Engineer: A phenylalanine in one loop of the target, an Ig-like domain-containing protein, nestles among four side chains of this nanobody.
The target sequence: MIFCYIFTGDVRQFSEFYFANEPQDMTVERDVPTMFNCMAIGNPKPTIEWKKDGTFLNLFGEMRRSILNNGSLRFSNIIHNKNEKPDEGLYQCVASVDSLGTIVSRMARLQVACKYISYSSNYGLMLDE
The starting nanobody: EVQLVESGGGVVQPGRSLRLSCAASGFTIKSSAMHWVRQAPGKGLEWIGNIYAVGSTEYNPSLKSLVTISRDDSTNTLYLQMNSLRAEDTAIYYCARQEGDDYGFFKSARSWGKGTLVTVSS

Modelled complex:
Amino acid sequence: MIFCYIFTGDVRQFSEFYFANEPQDMTVERDVPTMFNCMAIGNPKPTIEWKKDGTFLNLFGEMRRSILNNGSLRFSNIIHNKNEKPDEGLYQCVASVDSLGTIVSRMARLQVACKYISYSSNYGLMLDE
Amino acid sequence: EVQLVESGGGVVQPGRSLRLSCAASGFTIKSSAMHWVRQAPGKGLEWIGNIYAVGSTEYNPSLKSLVTISRDDSTNTLYLQMNSLRAEDTAIYYCARQEGDDYGFFKSARSWGKGTLVTVSS
Repeated sequence: MIFCYIFTGDVRQFSEFYFANEPQDMTVERDVPTMFNCMAIGNPKPTIEWKKDGTFLNLFGEMRRSILNNGSLRFSNIIHNKNEKPDEGLYQCVASVDSLGTIVSRMARLQVACKYISYSSNYGLMLDE
Repeated sequence: EVQLVESGGGVVQPGRSLRLSCAASGFTIKSSAMHWVRQAPGKGLEWIGNIYAVGSTEYNPSLKSLVTISRDDSTNTLYLQMNSLRAEDTAIYYCARQEGDDYGFFKSARSWGKGTLVTVSS
């Protein structure tokens, strides 16, 4: 902390604004719940939003994904199949405090584990469905 | 208590512009993403767009050239500017707050306004 000393009794306070928890890379299975952790410390309480692959997540009307009151991004289940892989990607937590601006977390990769693993060196089923 | 009150609706002629307001109380509108949604007579809900807490906006691609969302943090008010209004824009317009759920994987609570009616009629 940078110390502020004032002869006239005026005190400049440094407002802490940082991530106490940042999201981490994870590998998950499809069809199970999961969560990216994010907690930002600040006064007033920071507002948390999330980006996926550089784009803010629009969670309007959505029940599968939500941002918890502590800032974490919850998935009730992970969607991953041959035709759609909407959940894989790079995620980033974005924290804002009006008087202090905006900070962004590290990028965290979500990967979905392959449900089938082939061990044949000749011919086998090689799928991540 | 969280409350959202839409206003500014009414009857307008085609081709004109209209600005709707959404007055928020019980929370700071900068603290969450805010959305505009509409429902035309006999139709389902149609998402118009949002403004994120950081101030970035996103719009329904079919409406992007016709609408603008903004907010005034000093009056705690959300706005929807609509231009080149058409008969198909006749609808009840709602604002809605997007907020998180602190209770694990339980469903999120959402606040909606009561709506303001816009009728585009010659």

Analyst: That is the target's F60, surrounded by binder H35, V37, W47 and W112. Nearby, CDR2 lies against target E49 and F56. Numbering is sequential along each chain. Every structure and binding effect here is a computational prediction, not a measurement.

Engineer: How would binding shift with F105W in CDR3?

Analyst: It would probably not shift. Neither ring keeps a steady contact with the target, and F105 stays.

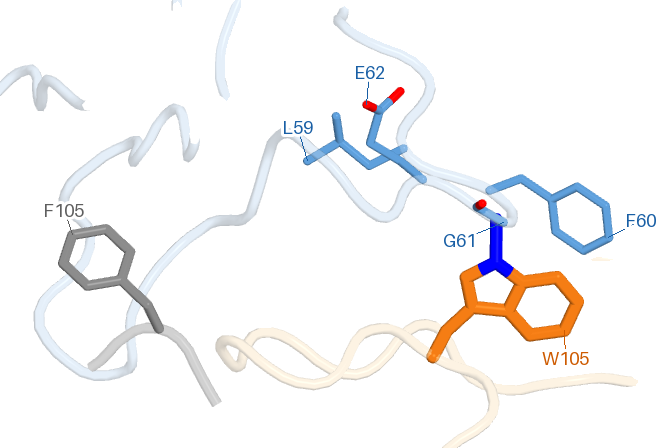
F105W is overlaid near target L59, F60 and E62, with the old side chain gray, the new one orange and target residues blue. These views use one predicted model apiece and draw its polar contacts as dashes; the description keeps to bonds found in a majority of the models.

Engineer: True or false: F105Y strengthens binding.

Analyst: False; predicted binding is essentially unchanged. The tyrosine reaches target M63 and binder F106 meets target F60, but these contacts bring no evident benefit, so the mutation is not kept.

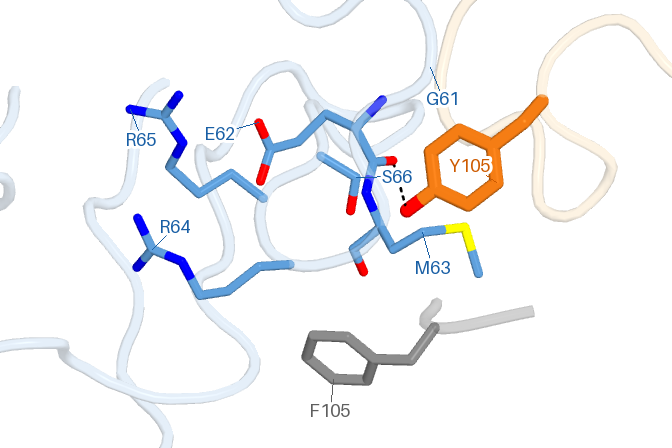
F105Y is overlaid beside target E62, M63 and R64.

Engineer: Does the G104M variant enhance binding?

Analyst: No, it reduces predicted binding. Neither residue at this CDR3 position has a lasting target contact, so contacts don't explain the loss. The loop may need glycine's flexibility.

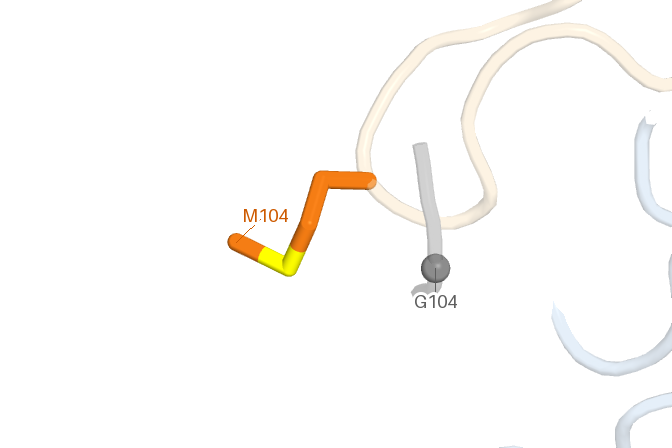
G104M is overlaid with no target residue close enough to draw.

Engineer: Is K30R, in CDR1, a gain or a loss?

Analyst: Seemingly neither in the prediction. Arginine rests against target D98 and forms a salt bridge, just as lysine does. The starting nanobody remains the best design so far.

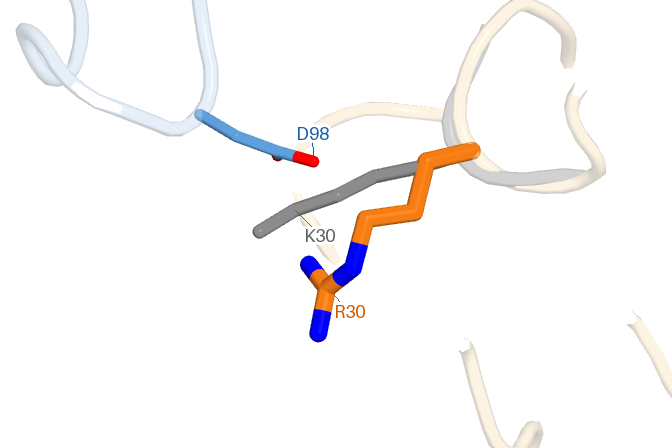
K30R is shown beside target D98.

Engineer: What would Y52R do to binding?

Analyst: It is predicted to weaken it sharply. This CDR2 tyrosine lies against target E49, F56 and L57 and hydrogen-bonds to the F56 backbone. The variant has no reliable placement, suggesting that a flexible, charged chain cannot replace the ring.

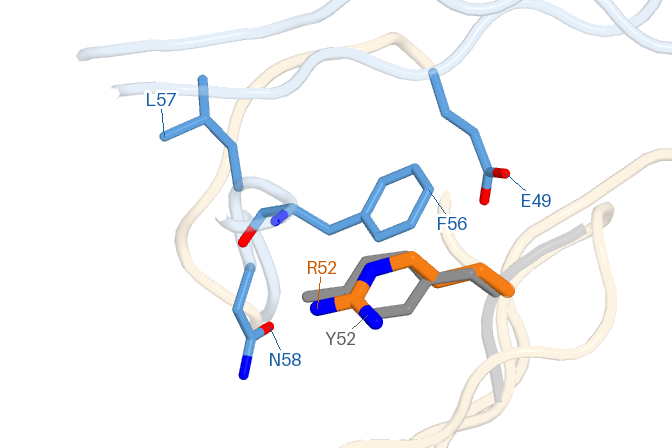
Y52R is laid onto the earlier pose near target E49, F56 and L57.

Engineer: True or false: F106G strengthens binding.

Analyst: True, predicted binding improves. Neither residue touches the target consistently, so the cause is unclear, though losing the bulky ring may let CDR3 settle more easily. This becomes the best design so far.

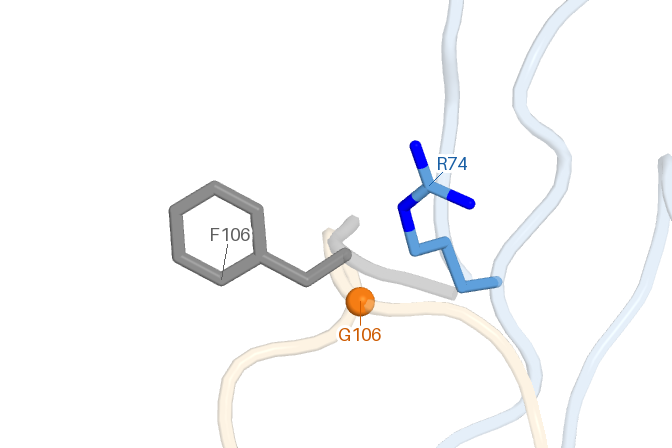
F106G is shown near target R74.

Engineer: On that background, does A53Q enhance binding?

Analyst: No, it greatly reduces modelled binding. The CDR2 alanine sits against target T47 while its backbone hydrogen-bonds to target E49. Glutamine leaves the binding mode uncertain, perhaps because it crowds that close approach.

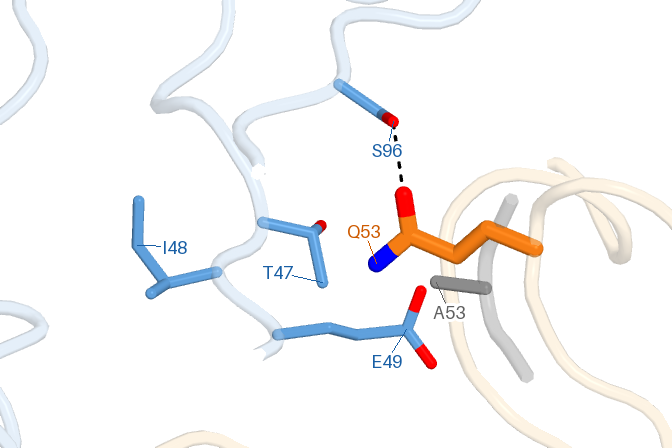
A53Q is shown with target T47, E49 and S96.

Engineer: Is E58Y a gain or a loss?

Analyst: A large predicted loss. Binder E58, in CDR2, rests against target N58, and with tyrosine no dependable complex emerges. A bulky ring may fit this polar contact poorly.

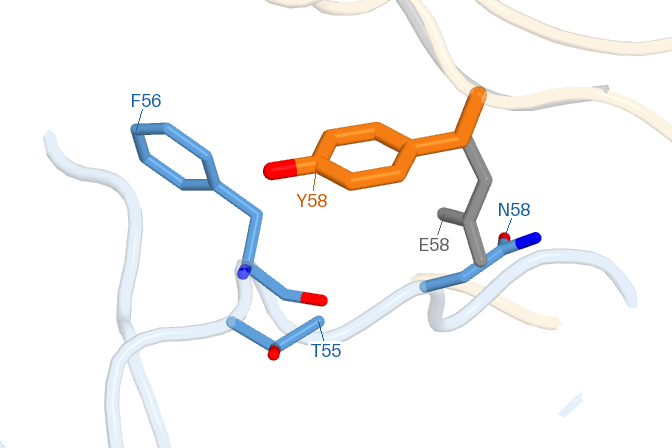
E58Y is laid onto the earlier pose near target T55, F56 and N58.

Engineer: How would binding shift with Q98F in CDR3?

Analyst: It is expected to weaken greatly. Binder Q98 only grazes target L59 and F60, yet the variant cannot be placed with confidence. Those neighbours are hydrophobic, but there may be no room for another ring.

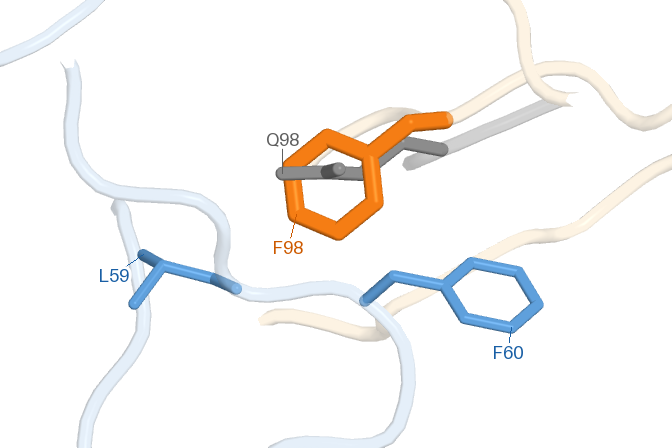
Q98F is shown beside target L59 and F60.

Engineer: True or false: H35F strengthens binding.

Analyst: False; predicted binding gets much weaker. H35, in CDR1, lines the pocket for target F60, and the variant has no convincing fit. Histidine's smaller size or its polar nitrogens may help shape that pocket.

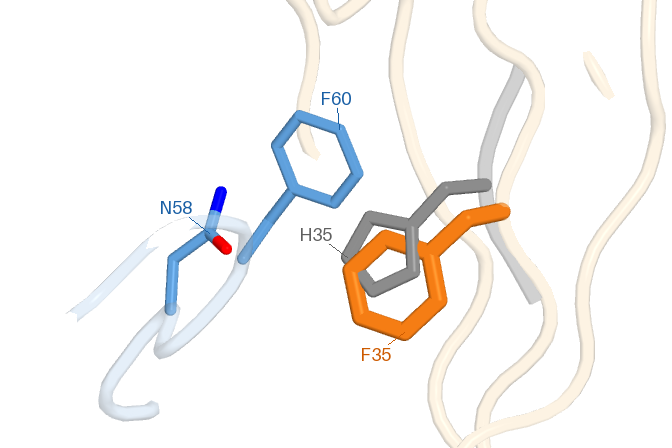
H35F is shown with target N58 and F60.

Engineer: Does the K30S variant enhance binding?

Analyst: Yes, it enhances predicted binding. Serine gives up the salt bridge to target D98 and only brushes that residue and T47. Elsewhere, binder D101 gains a salt bridge to target R74, while binder D73 comes near the like-charged target D98. Since arginine makes no difference here, a short side chain may let the binder sit better overall. K30S joins F106G in the best design so far.

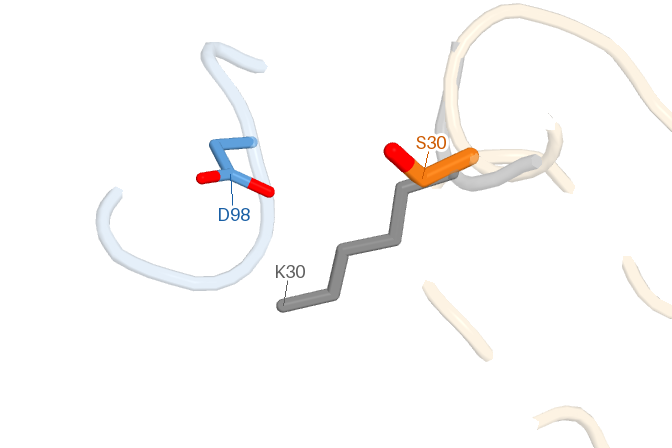
K30S is shown beside target D98.

Engineer: Is Y103H a gain or a loss?

Analyst: A wash, as modelled. Neither CDR3 residue holds a target contact. The bridge from binder D101 to target R74 disappears at no clear cost, which suggests it is dispensable. Y103 stays.

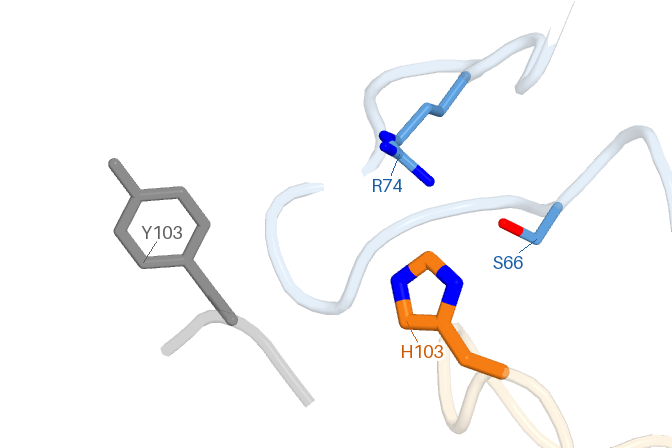
Y103H is overlaid near target S66 and R74.

Engineer: How would Y52R affect binding now that K30S and F106G are present?

Analyst: Again, it is predicted to weaken it severely. Tyrosine still lies against target E49 and F56, and arginine yields no trustworthy arrangement. A possible charge pairing with E49 apparently cannot make up for the ring.

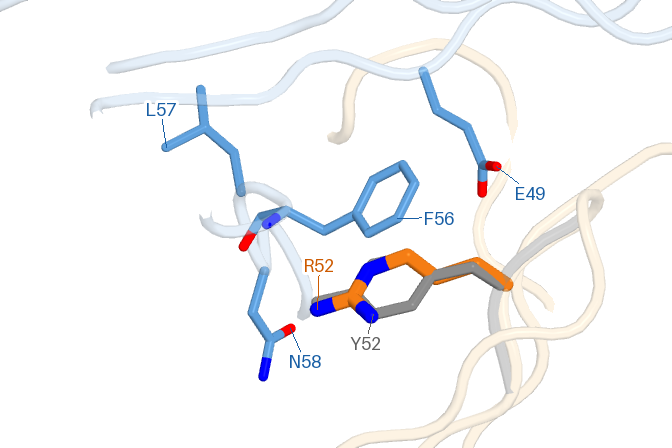
Y52R is laid onto the earlier pose beside target E49, F56 and L57.

Engineer: True or false: A53P strengthens binding.

Analyst: False; computed binding falls steeply, and the pose is unresolved. Alanine touches target T47 and E49, with a backbone hydrogen bond to E49. Proline lacks an amide hydrogen and constrains the backbone, so it may disturb the same close fit as glutamine by another route.

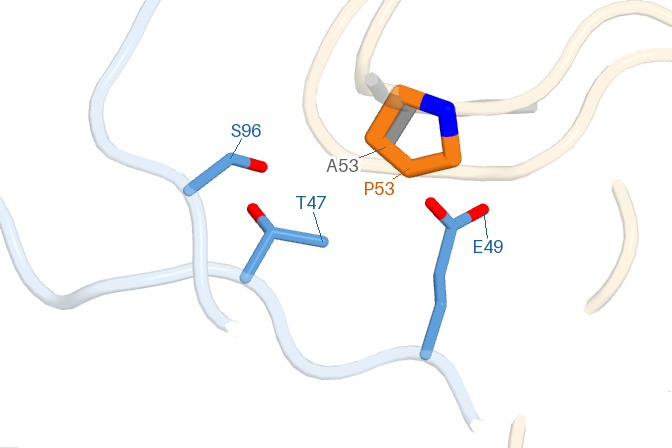
A53P is laid onto the earlier pose near target T47, E49 and S96.

Engineer: Does V54R enhance binding?

Analyst: No, predicted binding is far weaker. This CDR2 valine leans on target F56, and its backbone also hydrogen-bonds to target E49. The variant finds no clear placement, possibly because a long, charged chain suits this compact contact poorly.

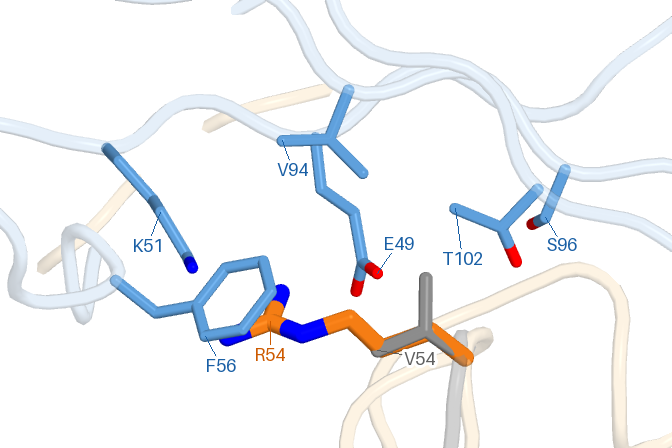
V54R is laid onto the earlier pose near target E49, K51, F56 and T102.

Engineer: Is R110V, in CDR3, a gain or a loss?

Analyst: A predicted gain. Arginine has no stable target contact, whereas valine meets target F60, plausibly extending the hydrophobic pocket. Binder D102 and the G104 backbone gain hydrogen bonds to target N69 and R74 respectively, and binder K107 reaches target M63. Binder Q98 loses target L59, and D101 loses its salt bridge. The benefit may therefore involve the whole loop, and R110V is carried forward.

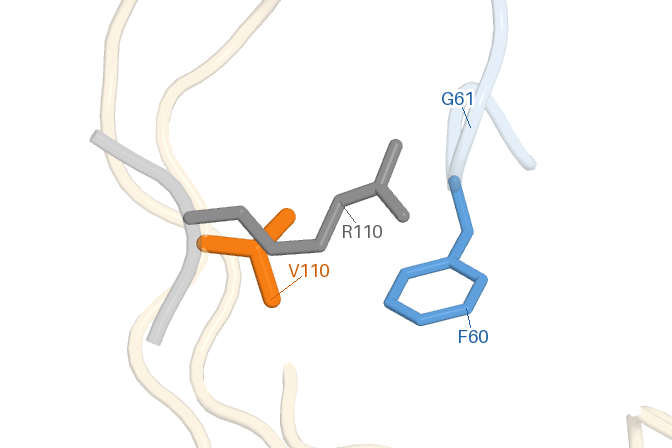
R110V is shown beside target F60 and G61.

Engineer: How would binding shift with Y52N?

Analyst: It is expected to drop sharply. Tyrosine covers target E49, F56 and L57, while asparagine leaves the complex ill-defined. As with arginine, the likely problem is the missing aromatic surface.

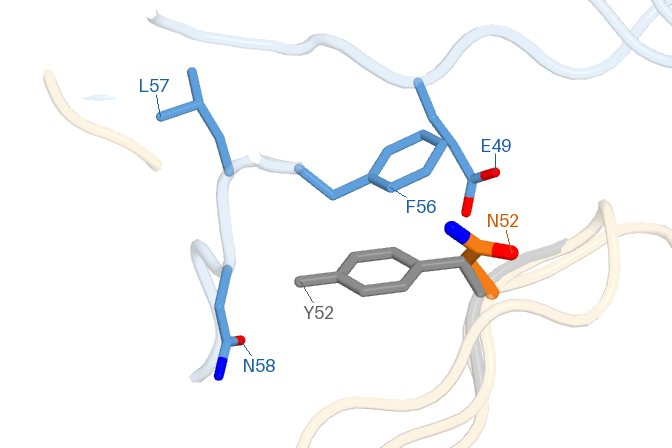
Y52N is laid onto the earlier pose near target E49, F56 and L57.

Engineer: Which design comes out best overall?

Analyst: The one carrying K30S, F106G and R110V, which is predicted to bind far better than the start.
Its sequence: EVQLVESGGGVVQPGRSLRLSCAASGFTISSSAMHWVRQAPGKGLEWIGNIYAVGSTEYNPSLKSLVTISRDDSTNTLYLQMNSLRAEDTAIYYCARQEGDDYGFGKSAVSWGKGTLVTVSS

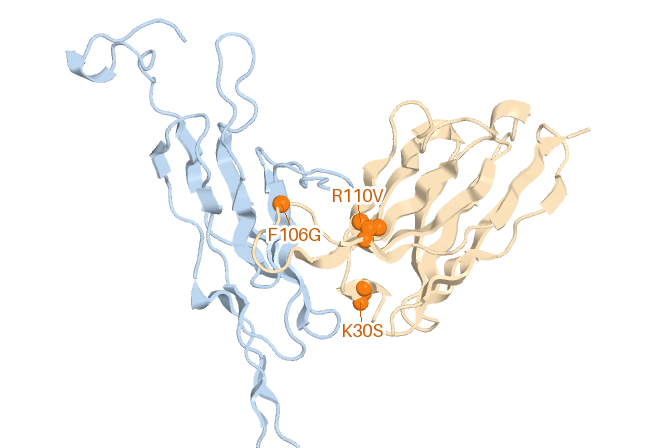
The whole final complex shows the target in pale blue, the binder in pale orange and the side chains that differ from the start as orange spheres.

Engineer: What does this target want from a binder?

Analyst: The predictions favor a largely hydrophobic pocket around target F60, built from binder H35, V37, W47, A96, Q98, V110 and W112. Valine suits position 110, but phenylalanine at 35 or 98 is strongly disfavored.

Against target E49 and F56, they favor an aromatic Y52, a small A53 and a compact, hydrophobic V54, with the last two offering backbone hydrogen bonds to E49. In CDR3, binder D101 pairs backbone to backbone with target I67, and its neighbours add hydrogen bonds to target N69 and R74. Glycine is preferred at binder positions 104 and 106, and a short serine at 30 does better than a salt-bridging lysine or arginine.

They argue against replacing the ring at binder position 52, adding bulk or proline at 53, and putting arginine at 54 or tyrosine at 58.